User: The target is the bacterial toxin RelG: MPPAYRVVSTSHFARDYRTLIKRNPQVIPLIEAMIEALRQDPYNRTKQHRIKKLKGLKVGEGQWRIALGDYRIRYDIVGREVVLYTCKLRREAYRR
The starting binder is a nanobody: QVQLQESGGGLVQPGGSLRLSCAASGSGFSTALVGWYRQAPGKQREPVAISENGYPPIYAEPVKGRFTISRDNAQNKVYLQMNSLKPEDTAVYYCWLYNQATRQTSWGQGTQVTVSS

The predicted pose of the binder on its target:
Amino acid sequence: MPPAYRVVSTSHFARDYRTLIKRNPQVIPLIEAMIEALRQDPYNRTKQHRIKKLKGLKVGEGQWRIALGDYRIRYDIVGREVVLYTCKLRREAYRR
Amino acid sequence: QVQLQESGGGLVQPGGSLRLSCAASGSGFSTALVGWYRQAPGKQREPVAISENGYPPIYAEPVKGRFTISRDNAQNKVYLQMNSLKPEDTAVYYCWLYNQATRQTSWGQGTQVTVSS
Repeated sequence: MPPAYRVVSTSHFARDYRTLIKRNPQVIPLIEAMIEALRQDPYNRTKQHRIKKLKGLKVGEGQWRIALGDYRIRYDIVGREVVLYTCKLRREAYRR
Repeated sequence: QVQLQESGGGLVQPGGSLRLSCAASGSGFSTALVGWYRQAPGKQREPVAISENGYPPIYAEPVKGRFTISRDNAQNKVYLQMNSLKPEDTAVYYCWLYNQATRQTSWGQGTQVTVSS
């Protein structure tokens, strides 16, 4: 079994997270579960996660997205680190 | 608001098995996220297994291959089959439900699982 990835947050993710939990702290367990999934399998090698690589983005912009329920996290993978960029509701995640 | 009640915890030897059950009351179970979290003494609560209809379950790495979540949408129940139990699995196990329509989380009261020789 490969070792787990180290998950790190950007300031953008921290701001998104604070906004979401201020609006609804009951989302915290859902966000925790997505982060745990990324710690295990950020490339979705098991094909058991709602993970996509997004077109037209560069490393540093959150090329990957995981979904659980109504929520989406954007991230990049750099070596053995998962770098979290955004955390938004599905509708808000697609506004650009 | 949904109410959740766990059962099935207990004391078991290493290598043993337990099956946890969680009964949910209220509406919205079939479209909810449901699952199990655990909290060991002196540690933060952590996700164990989560089910969303239409998608494969999500498992925490330490339990993958040993634990299986399942749900019965007709009876509003979620289960956790725990095989090959280890002392590090000792924790209070909580049933969890996230109602996607109301965006509300519900927690059970917890059931103790103790894995010891």
Where do they meet?

Reply: The nanobody covers a helical stretch of RelG around Pro29, Leu30 and Ala33, the strand residues Leu68 and Tyr71, and loops carrying Arg50 and Asp70. Every structure and change in binding here is predicted, not measured. Numbering runs sequentially along each chain, without an antibody scheme, and all substitutions are in the binder. Each step is compared with the baseline, the best design so far.

User: Ile58 rests on target His49, Tyr98 on target Leu30 and Tyr71, and Thr105 hydrogen-bonds to target Gln26. Is I58E+Y98R+T105S expected to increase affinity?

Reply: No; a large decrease is expected, and no reliable pose emerges. Putting charges where hydrophobic side chains pack is a plausible cause.

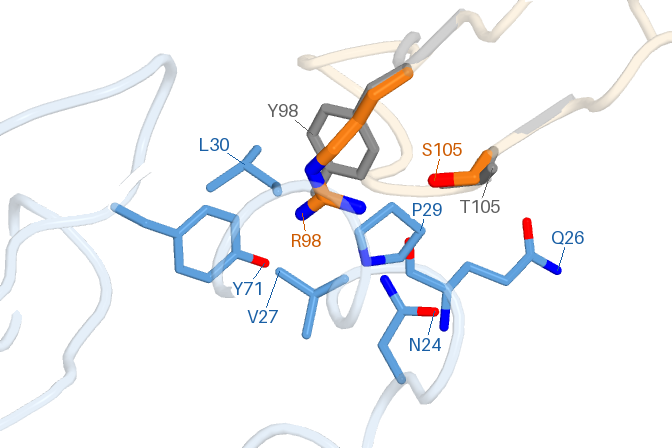
Y98R and T105S near target Gln26, Leu30 and Tyr71, with old side chains gray, new ones orange and target residues blue. Each close-up shows one of several predicted models, with close polar atoms joined by dashes; a bond that most other predictions lack is treated as absent in the text.

User: Glu52 in CDR2 forms a salt bridge with target Arg50 and hydrogen-bonds to the backbone of target Gly69. E52W+I58Y+T105L replaces it, along with the partners of target His49 and Gln26. What is the predicted consequence?

Reply: Decline. It is steep, and the binder's placement becomes uncertain. Tryptophan cannot form that salt bridge, which may contribute.

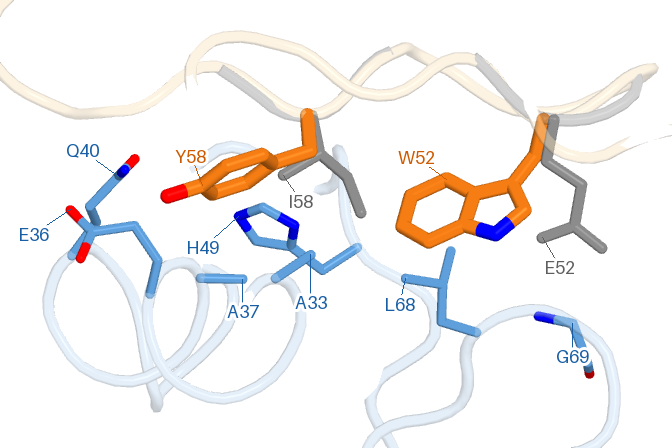
E52W and I58Y overlaid on the baseline pose, near target His49, Leu68 and Gly69.

User: Leu33 in CDR1 touches target Leu30, Leu68 and Gly69, Tyr55 lies against target Arg50, and Tyr98 hydrogen-bonds to target Tyr71. Does L33M+Y55R+Y98E hold on more tightly?

Reply: Seemingly not; its predicted grip loosens greatly, leaving no dependable pose. Arg55 might repel target Arg50, while Glu98 would bring charge against a hydrophobic patch.

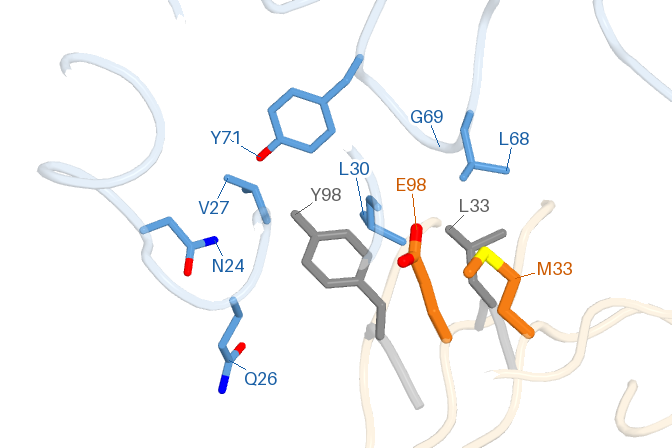
Y98E and L33M with target Leu30, Leu68 and Tyr71.

User: Pro57 only grazes target Gln48, whereas Glu52 and Thr105 bond to target Arg50 and Gln26. Is E52F+P57L+T105G going to bind worse?

Reply: Yes, much worse in the prediction, with no clear docking position. Losing two polar side-chain interactions together could account for it.

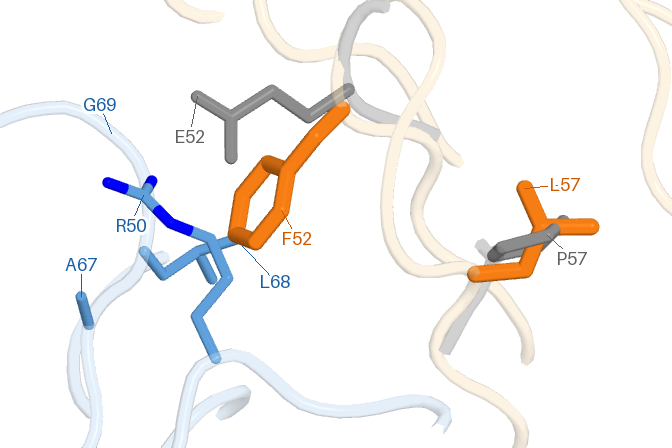
E52F and P57L overlaid near target Arg50, Leu68 and Gly69.

User: E52P+I58V+Y98F changes the residues meeting target Arg50, His49 and Tyr71, respectively. Does it help or hurt?

Reply: It hurts predicted binding badly, and the pose is unresolved. Two substitutions are conservative, so suspicion falls on Pro52, which removes a charge and constrains the backbone.

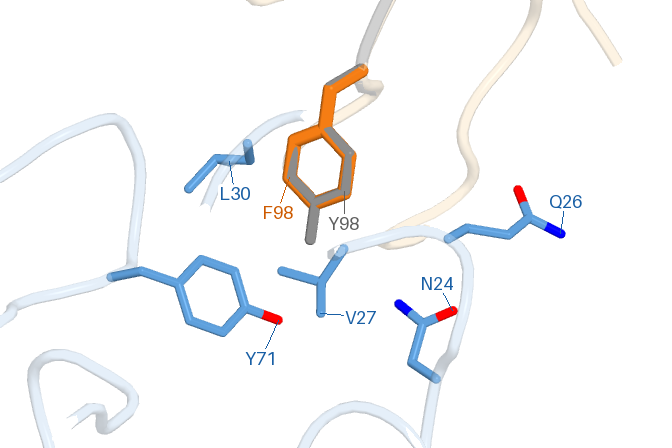
Y98F overlaid near target Val27, Leu30 and Tyr71.

User: E52A+Y98R+T105R replaces the side chains bonded to target Arg50, Tyr71 and Gln26. Does it outperform the baseline?

Reply: No, it is predicted to underperform by far, without a trustworthy pose. Removing an acid and adding two arginines probably suits this site poorly, given its own arginines and hydrophobic center.

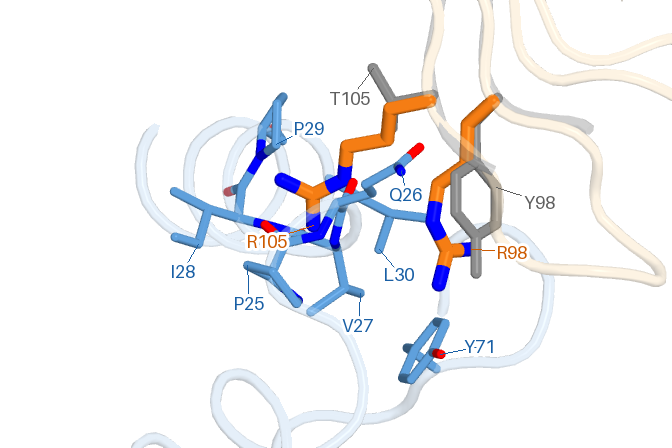
Y98R and T105R overlaid near target Gln26, Leu30 and Tyr71.

User: In CDR3, Tyr98 hydrogen-bonds to target Tyr71, Gln100 to the backbone of target Asp70, and Thr105 to target Gln26. Is Y98F+Q100R+T105D expected to increase affinity?

Reply: Yes, an increase is expected, and this becomes the baseline. Phe98 gives up the hydroxyl's bond but nestles against target Val27 as well as Leu30 and Tyr71. Arg100 forms a salt bridge with target Asp70, though it lies near the like charge of target Arg90. Asp105 still bonds to target Gln26 through its own backbone. Better hydrophobic packing or the new charge pair may be responsible, but no substitution is isolated.

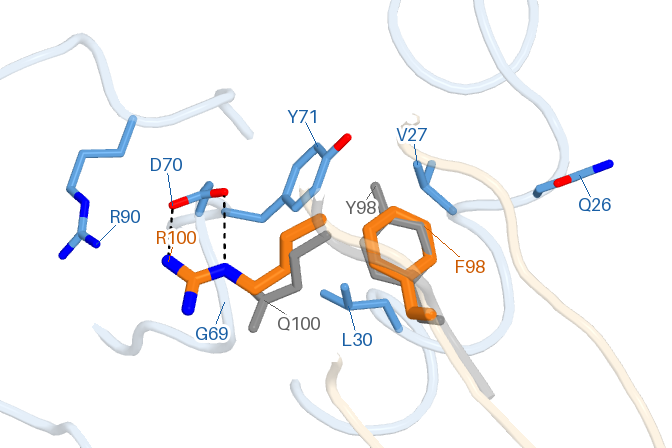
Y98F and Q100R with target Val27, Leu30, Asp70, Tyr71 and Arg90.

User: Glu52 and Tyr55 both engage target Arg50, while Arg103 lies on target Leu89 and bonds through its backbone to target Asn24. What is predicted for E52S+Y55F+R103S?

Reply: Decline. The drop is large, with no credible pose. The short serines probably replace neither the salt bridge nor the packing of a long arginine.

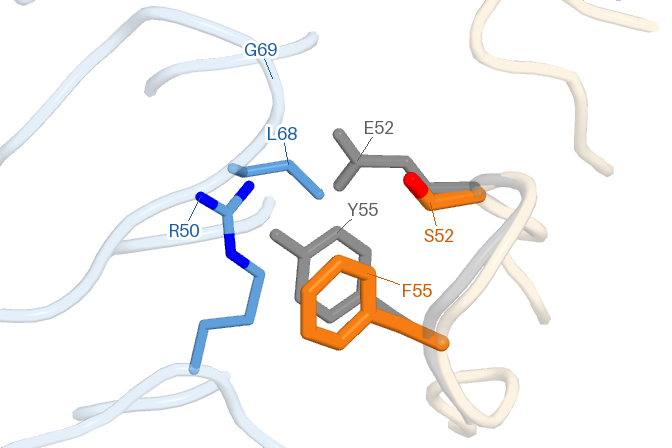
Y55F and E52S overlaid near target Arg50, Leu68 and Gly69.

User: Leu33 sits against target Leu30 and Leu68. Pro56 brushes target Gln48, to which the backbone of binder Tyr59 bonds. Does L33G+P56S+Y59G hold on more tightly?

Reply: Seemingly not; its modelled grip is far looser and its placement unclear. The glycines likely remove hydrophobic packing and make the binding surface more flexible.

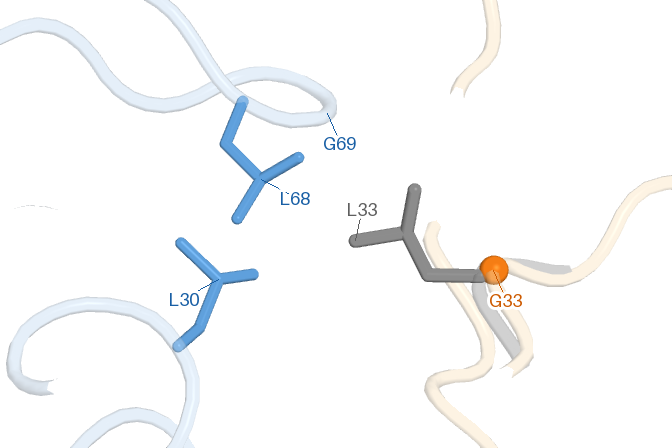
L33G overlaid near target Leu30, Leu68 and Gly69.

User: E52L+P56L+D105T alters the partners of target Arg50, Gln48 and Gln26. Is it going to bind worse?

Reply: Yes, far worse by prediction, with no settled pose. The starting design accommodates Thr105, so the lost salt bridge seems a likelier cause than that reversion.

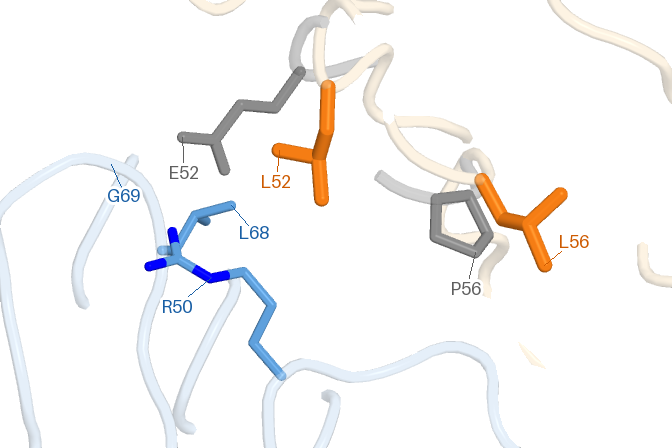
E52L and P56L overlaid near target Arg50, Leu68 and Gly69.

User: Glu52 pairs with target Arg50, Pro57 skims target Gln48, and Arg103 leans on target Leu89. Does E52F+P57Q+R103E help or hurt?

Reply: It hurts computed binding severely, and no convincing complex forms. Target Arg50 again loses its acidic partner, although the charge reversal at binder position 103 could also matter.

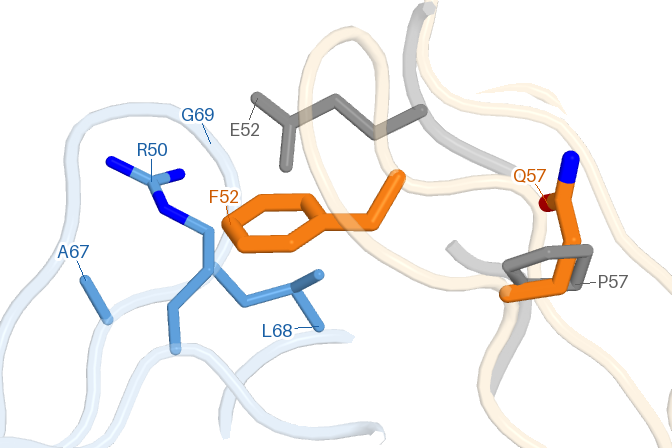
E52F and P57Q overlaid near target Arg50, Ala67 and Leu68.

User: Ile50 contacts target Leu68, Glu52 target Arg50, and Asp105 target Gln26. Does I50V+E52Y+D105L outperform the baseline?

Reply: No, it is expected to fall far short, and its pose is uncertain. Tyrosine lacks glutamate's charge, and valine may reach target Leu68 less well.

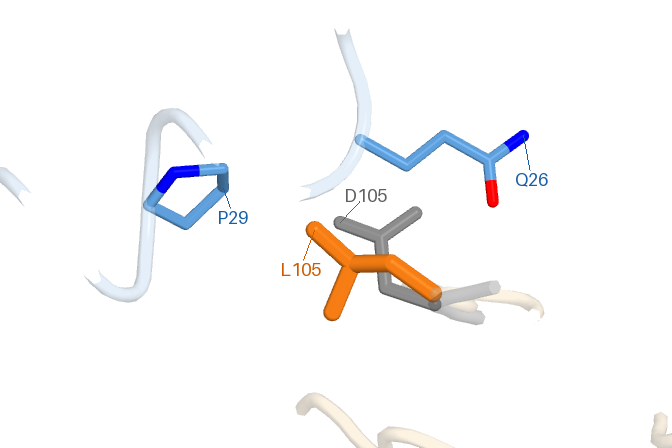
D105L overlaid near target Gln26 and Pro29.

User: Phe98 covers target Val27, Leu30 and Tyr71, Arg103 meets target Leu89, and Gln104 touches target Gln26. Is F98I+R103S+Q104W expected to increase affinity?

Reply: No; a large decrease is expected, with no reliable contacts to inspect. Isoleucine is hydrophobic, but its branched shape may fit less well than a flat ring. The other two substitutions could contribute too.

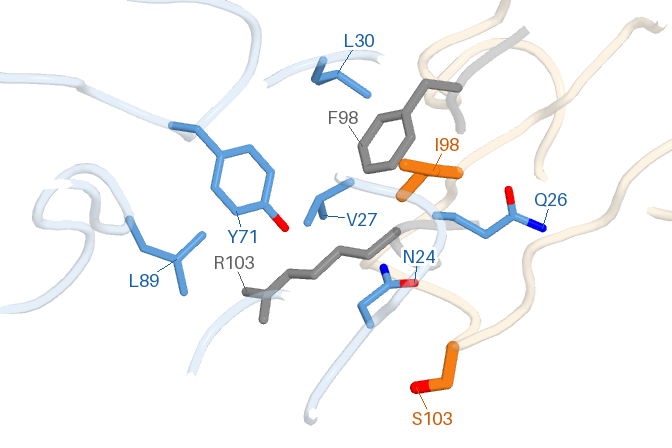
F98I and R103S with target Val27, Leu30, Tyr71 and Leu89.

User: Ile58 now lightly touches target Gln48, His49 and Leu68. I58L+F98R+D105R changes it and the partners of target Leu30 and Gln26. What is the prediction?

Reply: Decline. It is a large one, leaving the pose undetermined. As in both earlier Arg98 variants, a charge on the hydrophobic patch is a likely problem.

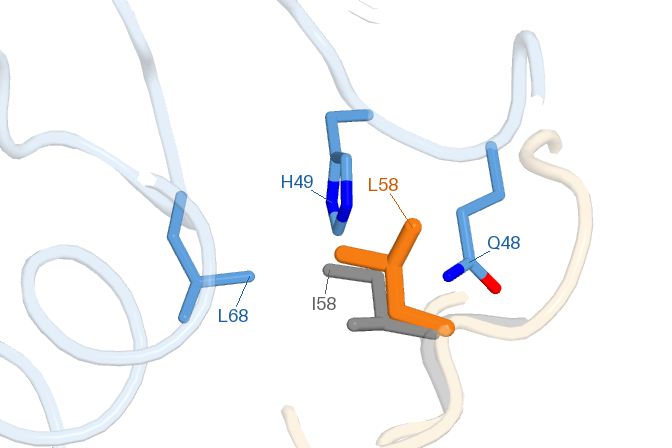
I58L overlaid near target Gln48, His49 and Leu68.

User: Pro56 and Pro57 scarcely reach target Gln48, and Arg103 contacts target Asn24 and Leu89. Does P56L+P57Y+R103M hold on more tightly?

Reply: Seemingly not; its predicted grip weakens sharply, with no firm placement. The prolines' slight contacts do not explain this. Perhaps replacing both reshapes CDR2, or Arg103 matters.

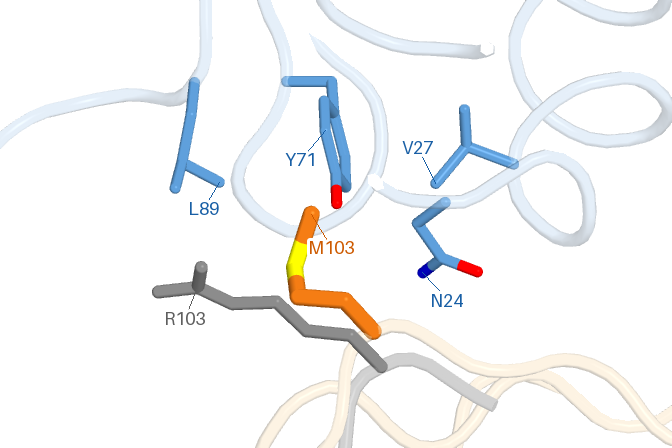
R103M overlaid near target Asn24, Tyr71 and Leu89.

User: Leu33 lies against target Leu30 and Leu68, Arg103 against target Leu89, and Asp105 against target Gln26. Is L33F+R103G+D105T going to bind worse?

Reply: Yes, much worse as modelled, and in a different pose. Phe33 now meets target Tyr17, Arg18 and Ile21, Thr105 meets target Glu32, and Gly103 makes only glancing contacts. The ring may be too bulky for the original site.

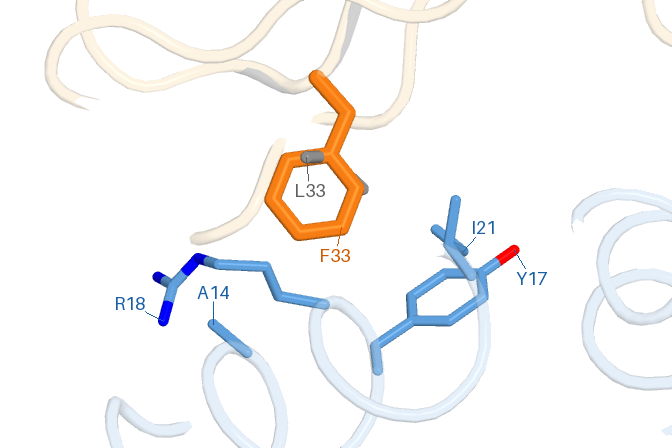
L33F with target Ala14, Tyr17, Arg18 and Ile21.

User: Leu33 contacts target Leu30, Leu68 and Gly69, Pro56 grazes target Gln48, and Arg100 pairs with target Asp70 near target Arg90. Does L33I+P56N+R100Q help or hurt?

Reply: It helps predicted binding greatly and becomes the baseline. Ile33 keeps both target leucines, Asn56 rests more fully on target Gln48, and Gln100 only brushes target Gly69 and Asp70. Elsewhere, binder Ile50 gains contact with target Ala33, Glu52 with target Leu68, and the Tyr59 backbone bonds to target Gln40.

CDR2 appears to seat more closely, and relief of repulsion from target Arg90 may offset the lost salt bridge. The three contributions cannot be separated.

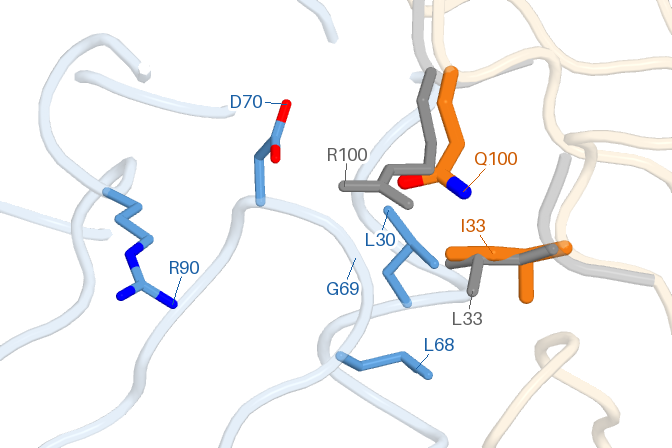
L33I and R100Q with target Leu30, Leu68, Asp70 and Arg90.

User: Ile33 and Phe98 share target Leu30, and Asn56 lies on target Gln48. Does I33F+N56S+F98Y outperform the baseline?

Reply: No, it is predicted to underperform heavily, with no dependable pose. Tyr98 fits in the starting design, whereas both Phe33 variants fare poorly, suggesting crowding at position 33.

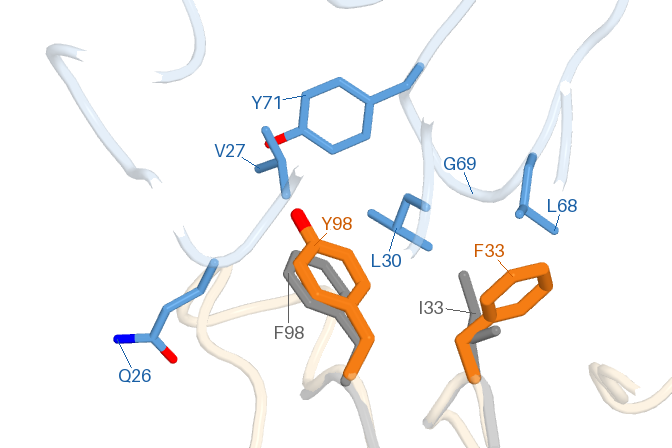
F98Y and I33F overlaid near target Val27, Leu30, Leu68 and Tyr71.

User: Asn56 touches target Gln48, Ile58 now sits on target Ala33 and Ala37, and Phe98 covers target Val27, Leu30 and Tyr71. Is N56T+I58F+F98H expected to increase affinity?

Reply: No; a large decrease is expected. Thr56 keeps target Gln48 and Phe58 meets target Glu36 and Ala37, but His98 retains only target Leu30. Binder Ile33, Ile50 and Glu52 also lose their packing against target Leu30, Ala33 and Leu68, respectively. A smaller, more polar ring at 98 and extra bulk at 58 may together loosen the hydrophobic center.

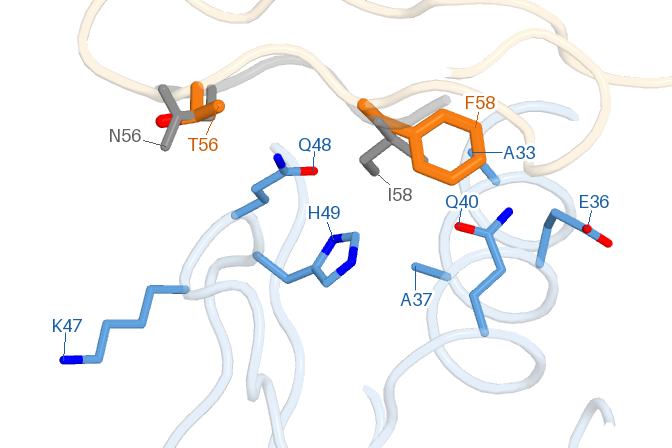
I58F and N56T with target Ala33, Glu36, Ala37 and Gln48.

User: Which design comes out best overall?

Reply: The one carrying L33I+P56N+Y98F+T105D, with position 100 back to its original glutamine. It is predicted to bind far better than the start, with a confidently modelled interface.

Its sequence is: QVQLQESGGGLVQPGGSLRLSCAASGSGFSTAIVGWYRQAPGKQREPVAISENGYNPIYAEPVKGRFTISRDNAQNKVYLQMNSLKPEDTAVYYCWLFNQATRQDSWGQGTQVTVSS

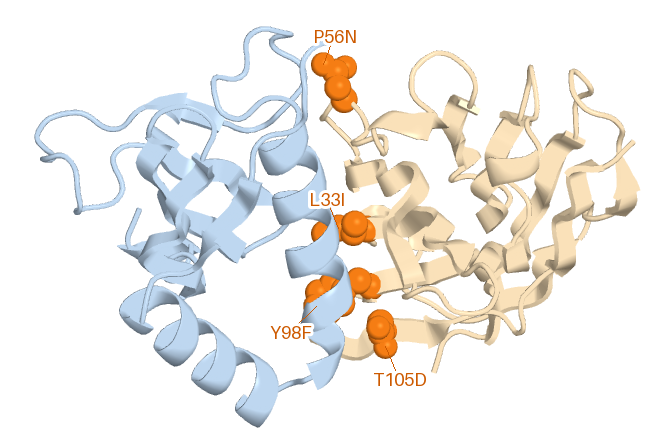
The whole final complex, with RelG pale blue, the binder pale orange and side chains that differ from the start as orange spheres.

User: What does RelG want from a binder?

Reply: The predictions favor close hydrophobic cover over target Val27, Pro29, Leu30, Ala33, Leu68 and Tyr71. The binder supplies it with aliphatic side chains at 33, 50 and 58, phenylalanine at 98, and the rings of Tyr37, Trp96 and Trp107.

Around that center they favor complementary charges, with binder Glu52 facing target Arg50 and binder Arg45 facing target Glu32. At the rim, the best design places Asn56 on target Gln48, Asp105 on target Gln26 and Arg103 on target Leu89. A salt bridge from position 100 appears dispensable.

They disfavor replacing Glu52 or Arg103, putting glycine or phenylalanine at 33, and putting a charged or smaller side chain at 98. These preferences are inferences, since substitutions always come in threes, and the roles of binder Tyr37, Arg45, Trp96 and Trp107 rest on modelled contacts alone.